Researcher: The target is RayT, a REP element-mobilizing transposase from Chitinophagaceae, possibly just one domain of it: MPVRTKHSNDSSLYYITFTCFSWLPLFQLTNTYDMVYKWFNYLNEKKSIKTTAYVIMPNHLHCILFLRTADFSLDKIISNAKRFIAYEIIKRLQHSNQTDILQQLQDAVTAKEKAKGQLHTVFEESFDAKGIDNRKFFLQKLNYIHLNPIRGNYKLVNDWREY

The starting binder is a nanobody: QVQLQESGGGLVQAGGSLRLSCAASGRTFSINAAGWFRQAPGKEREFVAAVNWNGGSTYNADSVKGRFTISRDNAKNTVSLQMNSLKPEDTAVYYCAAQVGRRGGPDSSYYWGQGTQVTVSS

Folding the sequences together gives this model.
Amino acid sequence: MPVRTKHSNDSSLYYITFTCFSWLPLFQLTNTYDMVYKWFNYLNEKKSIKTTAYVIMPNHLHCILFLRTADFSLDKIISNAKRFIAYEIIKRLQHSNQTDILQQLQDAVTAKEKAKGQLHTVFEESFDAKGIDNRKFFLQKLNYIHLNPIRGNYKLVNDWREY
Amino acid sequence: QVQLQESGGGLVQAGGSLRLSCAASGRTFSINAAGWFRQAPGKEREFVAAVNWNGGSTYNADSVKGRFTISRDNAKNTVSLQMNSLKPEDTAVYYCAAQVGRRGGPDSSYYWGQGTQVTVSS
């Protein structure tokens, strides 16, 4: 019996992390926090994906996404987001003549990635999403986001306490 | 898991030096990167310096380049920040941080110390 392959998501909530290559503070260096907000808005407007909670650190991002019953691949959404944000990070590094960092990001590209046309490595390659399937895990990750030590933390979405 | 404890903060005059230390305990064999962040009152936390697991390569924020040196002592499970030529704008709470587990993604964990105050008087 064939299984519905278009419903690859097993949970409605996902904990997601993007880590900048080599722990470099690329968000701070390029001030690309706005690109993360643009991504969140795109998810809400075009994919019916709500951002339940988030924190954007100088060198990494954590968020909890709520996916309504949607017929698409989360892995593809995340990979596209990484490319979208990475493109702007590189563009701003180039405009500010950050040649040493650009060289480091270029040197990080593997032969396999280079063969596919990739010029820079901006984010660490990893499995970026984990399904939240119980209340304990949800509260643990939500608490971690709230306790991240950034004064003036980015706003949480209104409904986090409903979960 | 991993616990981080900062020490070495205090009051110092401009032009002076301090050495911050961050002691790691617990499952420290899986630390992949460690570094220092700082937060001044009313400001967002900012990156200061980090050291990588791959050969100990380091990176310093532009604001501290040439003045601060980060180092790691694997035998003592410590990460240190030597701060020279201190300026009043370096006044902040300094936090040690470490990345544990597989690099990147949700299976990795980020751990933070409680912070240590550095105050640089003019």

Where does it sit?

Modeller: It covers the target's S22–P25 loop, neighbouring strand residues including T19 and H60, and the helix bearing Y144. Numbering is sequential along each chain, rather than by an antibody scheme. All structures and outcomes here are computed predictions, untested by experiment.

Researcher: What does Y59L/P106N do to the binder?

Modeller: Y59 in CDR2 rests on target L24, P25 and I101, and P106 in CDR3 on target Y15 and F127–K130. Predicted affinity falls sharply, and no reliable pose emerges. Lost ring packing may be responsible, but the two mutations cannot be separated.

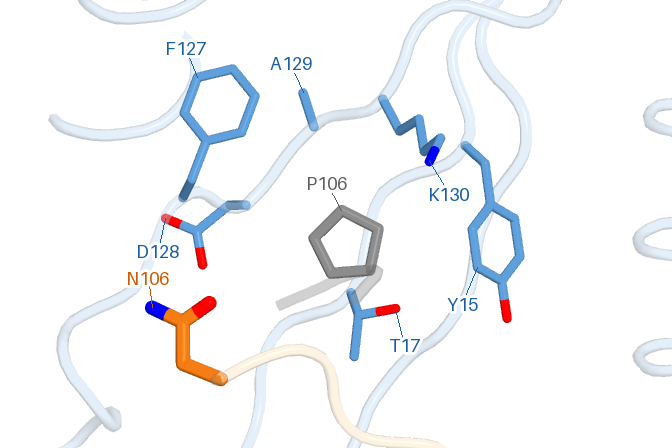
P106N, overlaid on the earlier pose near target Y15 and F127–K130, with the old side chain gray, the new orange and target residues blue. These views use one predicted model apiece and draw its polar contacts as dashes; some don't hold up in repeat predictions, and the text doesn't count them.

Researcher: And Q99F, in CDR3?

Modeller: Q99 lies against target W23. This candidate is a much poorer predicted binder, with no dependable placement. A wholly nonpolar side chain may suit this spot badly.

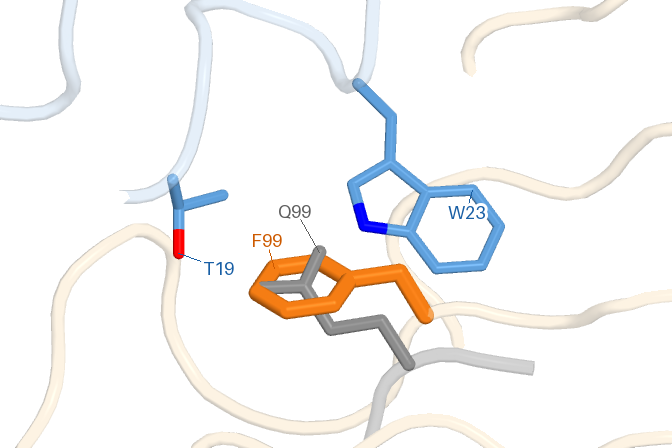
Q99F beside target T19 and W23.

Researcher: What about G35S/G104F?

Modeller: G35 in CDR1 grazes target W23, while G104 in CDR3 brushes target T19, E124 and S126. The pair is inferior by the score. F104 packs against T19 and E124, but S35 finds no lasting partner. The binder shifts and loses backbone hydrogen bonds to target Q28 and S126, perhaps to accommodate the added bulk.

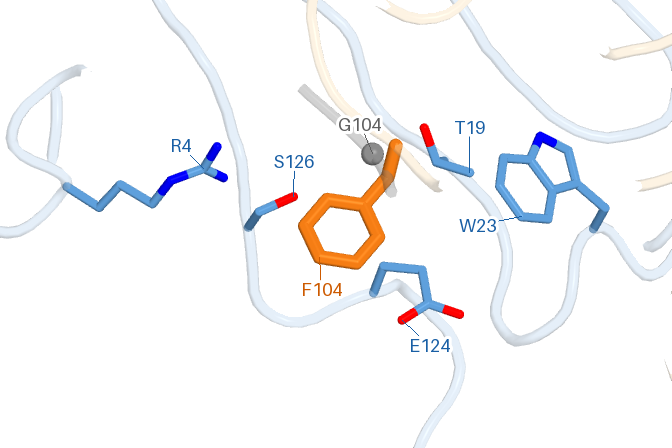
G104F near target T19, E124 and S126.

Researcher: How does G35F/Y110N fare?

Modeller: G35 has only that light contact. Y110 in CDR3 packs against target W23, H60 and H62, hydrogen-bonding to T19 and, through its backbone, Y144. Predicted affinity falls. In a shifted pose, F35 meets target P58 and N59, while N110 touches M57 and hydrogen-bonds to H60 and N148. These apparently fail to replace the old contacts, though either mutation could be responsible.

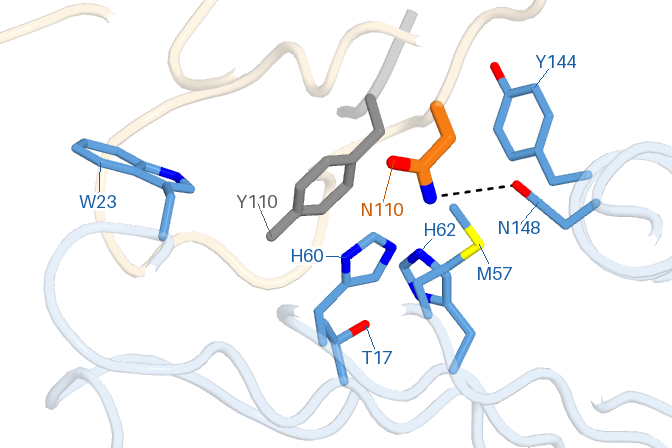
Y110N near target M57, H60 and N148.

Researcher: What if the mutation is Y110Q alone?

Modeller: That removes the ring lying against target W23, H60 and H62. The candidate is far inferior by the score and has no trustworthy pose. A flexible amide probably cannot reproduce that flat packing.

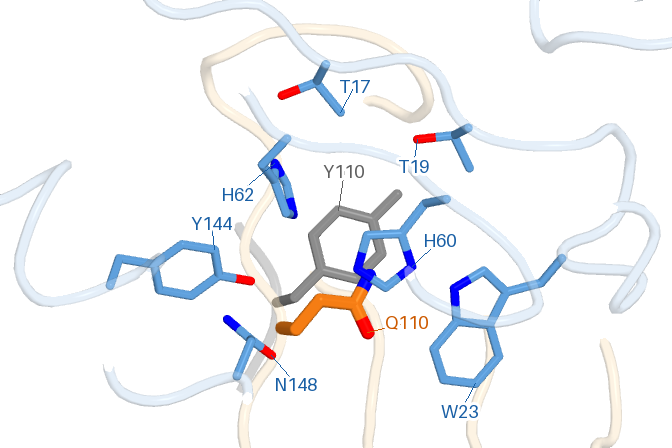
Y110Q near target W23, H60 and H62.

Researcher: And Y110W?

Modeller: It replaces the same tyrosine, with its hydrogen bond to target T19. Predicted affinity drops steeply, and the placement is again uncertain. Tryptophan may be too large, so aromatic character alone seems insufficient.

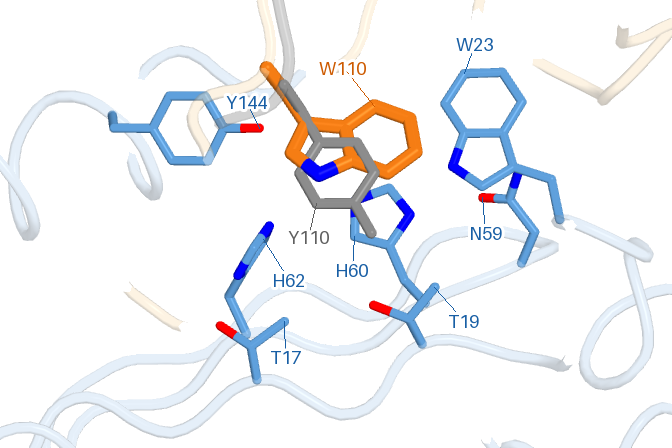
Y110W near target T19, W23 and H60.

Researcher: What comes of P106G/Y110H?

Modeller: P106 covers target Y15 and F127–K130, and Y110 sits against target W23, H60 and H62. This is a better predicted binder and becomes the current lead. G106 only skims target S126–D128. H110 keeps the packing and the backbone bond to Y144, and hydrogen-bonds to W23. Binder W112 also gains a hydrogen bond to target Y144. A smaller polar ring and a freer loop may both help, but this pair cannot apportion credit.

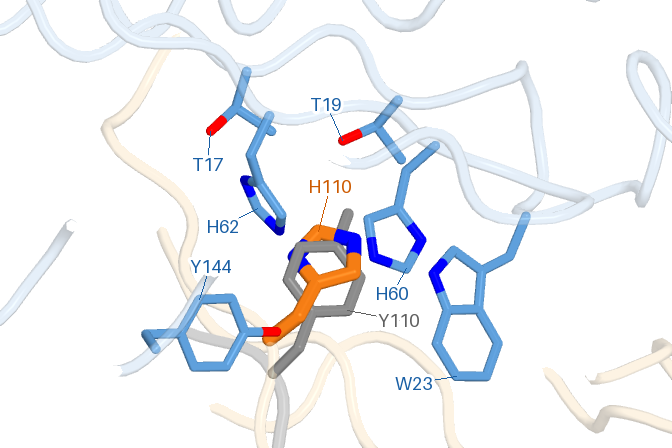
Y110H among target W23, H60, H62 and Y144.

Researcher: What does Q99Y do on that background?

Modeller: Q99 still leans on target W23. Predicted affinity rises, making P106G/Y110H/Q99Y the current lead. Y99 packs against both T19 and W23. Binder R102 now reaches target S126, and binder D107 meets target F137 and makes a backbone hydrogen bond to K141. The ring plausibly helps seat CDR3. The contrast with phenylalanine could reflect the hydroxyl or the changed background.

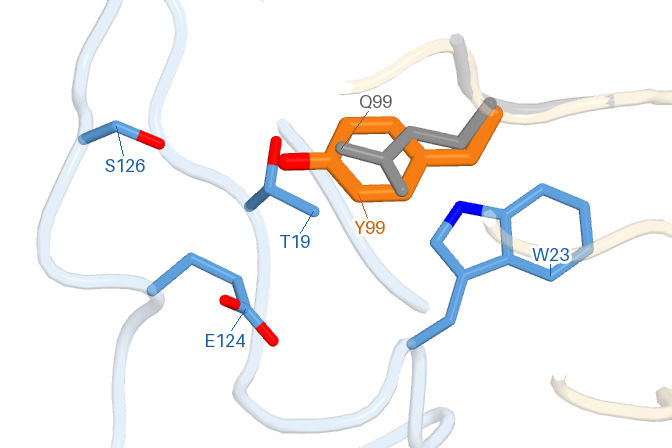
Q99Y near target T19, W23 and S126.

Researcher: How about A50Y/Y59R, in CDR2?

Modeller: A50 touches target W23, and Y59 rests on target L24, P25 and I101. The candidate is much inferior by the score. Y50 packs on W23 and L24 and hydrogen-bonds to the target S22 backbone. R59 forms a salt bridge with target D100 but loses P25. CDR3 also lets go of target S126, F137 and K141, which may outweigh those gains.

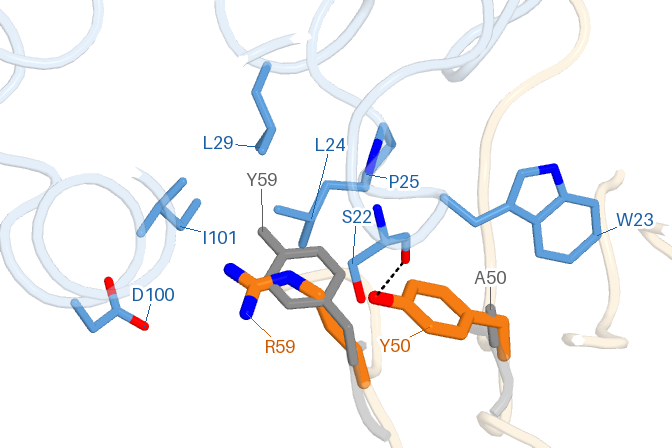
A50Y/Y59R near target S22–P25, D100 and I101.

Researcher: And N52G?

Modeller: N52 in CDR2 hydrogen-bonds to the side chain and backbone of target S22. Predicted affinity falls a long way. Glycine hardly reaches S22, and although binder Y99 gains a hydrogen bond to target S126, losing the amide's bonds probably costs more.

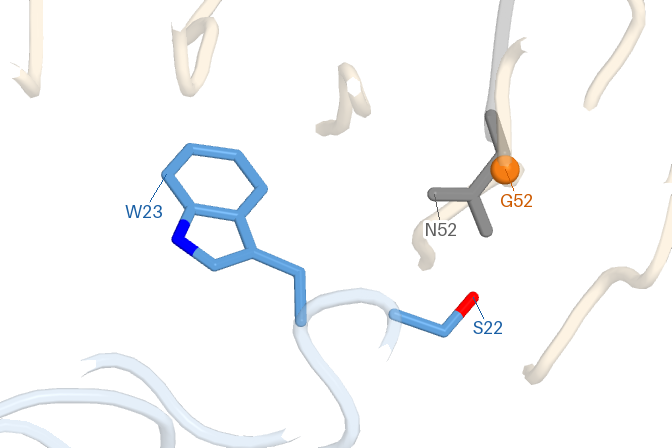
N52G beside target S22 and W23.

Researcher: What happens with A98F?

Modeller: A98, early in CDR3, makes only glancing contact with target W23. The result is a far poorer predicted binder. Phenylalanine does no more against W23, while the bonds to target Q28 and K141 and the packing on F137 disappear. Its bulk may disturb the base of the loop.

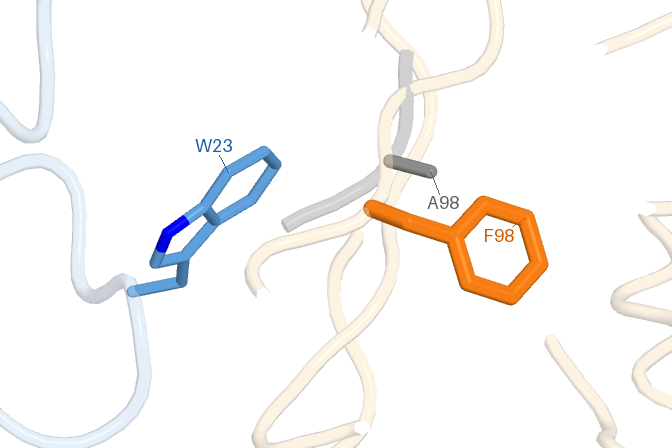
A98F beside target W23.

Researcher: What about D107G/H110Y?

Modeller: D107 contacts target F137 and K141. H110, in the current lead, packs against target T19, W23 and H60 and hydrogen-bonds to W23, H60 and Y144. Predicted affinity falls heavily, with no credible pose to show which mutation matters.

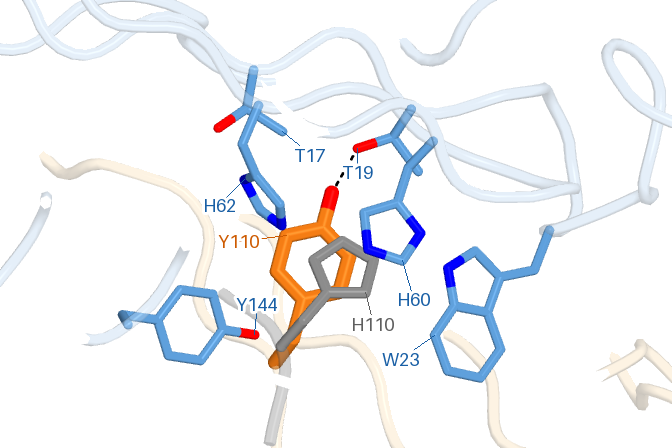
H110Y near target T19, W23 and H60, in the D107G/H110Y candidate.

Researcher: And R102H/D107T, both in CDR3?

Modeller: R102 lies on target S126, and D107 against target F137 and K141. By the score, this is far inferior. H102 merely brushes target S126 and F127, T107 keeps no stable contact, and binder H110 loses its bond to target H60. The loop seems to loosen, through either mutation or both.

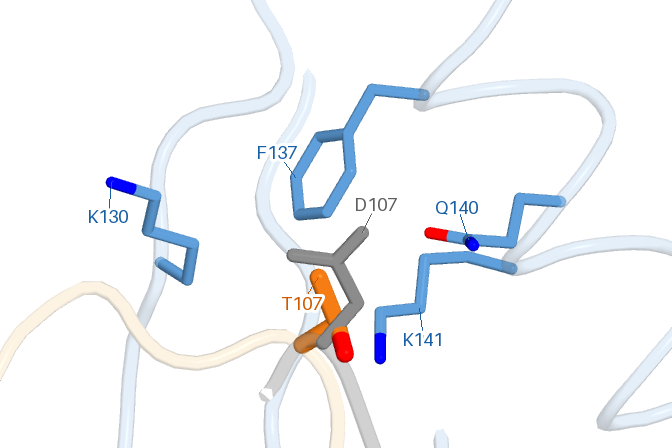
D107T near target F137 and K141.

Researcher: What does H110Y do by itself?

Modeller: It removes the histidine bonded to target W23 and H60. This is a much poorer predicted binder, lacking a reliable pose, so histidine itself matters in the current lead. Tyrosine is accommodated in the starting design, but may no longer fit alongside binder Y99 and G106.

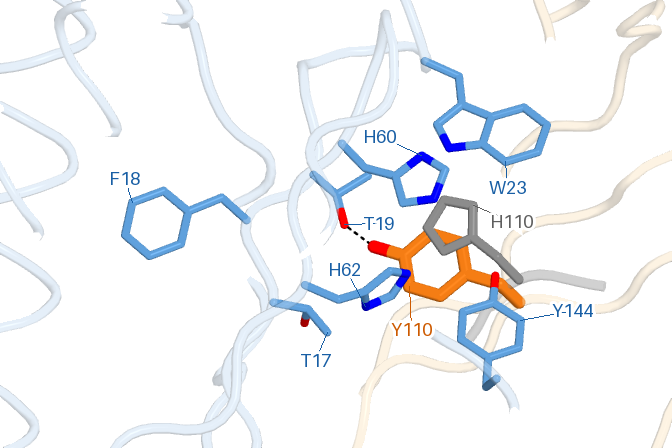
H110Y alone, near target T19, W23 and H60.

Researcher: How does A33T fare?

Modeller: A33 in CDR1 sits against target W23. Predicted affinity drops markedly. Threonine still touches W23, but binder D107 loses target F137 and K141, and H110 its bond to target H60. Even a small branch may nudge the interface out of alignment.

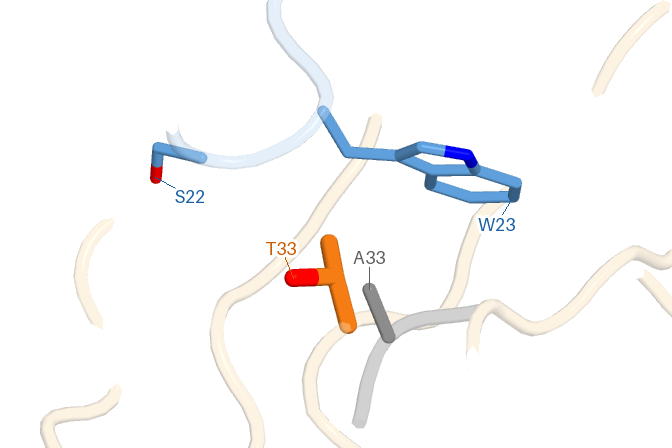
A33T beside target S22 and W23.

Researcher: And A97P/Y111F, at either end of CDR3?

Modeller: A97 packs against target W23, and Y111 grazes target Y144. The candidate is greatly inferior by the score. P97 retains W23, while F111 has no persistent contact. The binder moves, losing its salt bridge to target R151, its bond to Q28 and its packing on S126. Proline may distort the backbone, but its effect is not isolated.

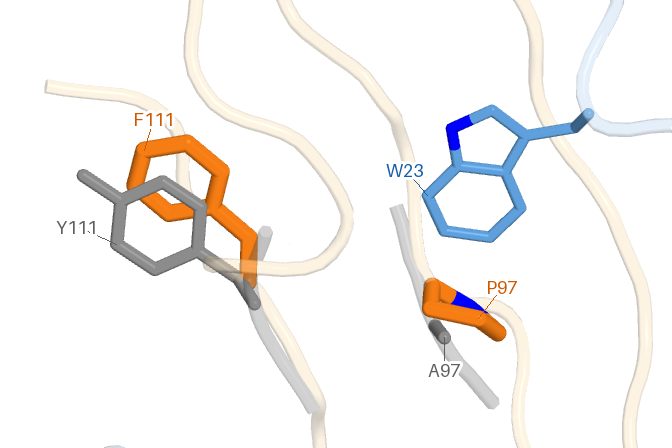
A97P/Y111F, with target W23.

Researcher: Which design is best overall?

Modeller: Q99Y/P106G/Y110H, a far better predicted binder than the start, with moderate confidence in its interface: QVQLQESGGGLVQAGGSLRLSCAASGRTFSINAAGWFRQAPGKEREFVAAVNWNGGSTYNADSVKGRFTISRDNAKNTVSLQMNSLKPEDTAVYYCAAYVGRRGGGDSSHYWGQGTQVTVSS

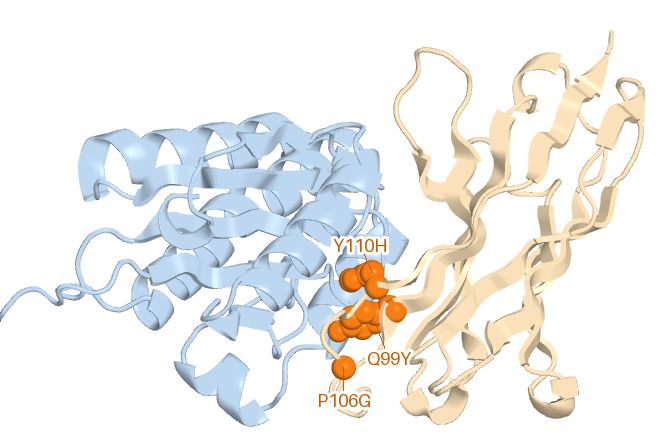
The final complex, with the target pale blue, the binder pale orange and the mutated side chains as orange spheres.

Researcher: So what does this target want from a binder?

Modeller: The predictions favor a close fit around target W23, with small alanines at binder 33, 50 and 97, tyrosine at 99 and histidine, a compact hydrogen-bonding ring, at 110. They favor keeping the amide of binder N52 on target S22, the ring of Y59 on target L24, P25 and I101, and D107 against target F137 and K141, although 59 and 107 change only in pairs. Glycine at 106 is carried along without separate evidence.

The framework contributes too: aromatic F37 and F47 cover target P58, W112 meets target Y144 and N148, and acidic E44 pairs with target R151.

The predictions argue against extra bulk at binder 33 or 98, stripping the side chain from 52, and glutamine or larger rings at 110. They also disfavor new local contacts that come at the expense of CDR3's hold on the target.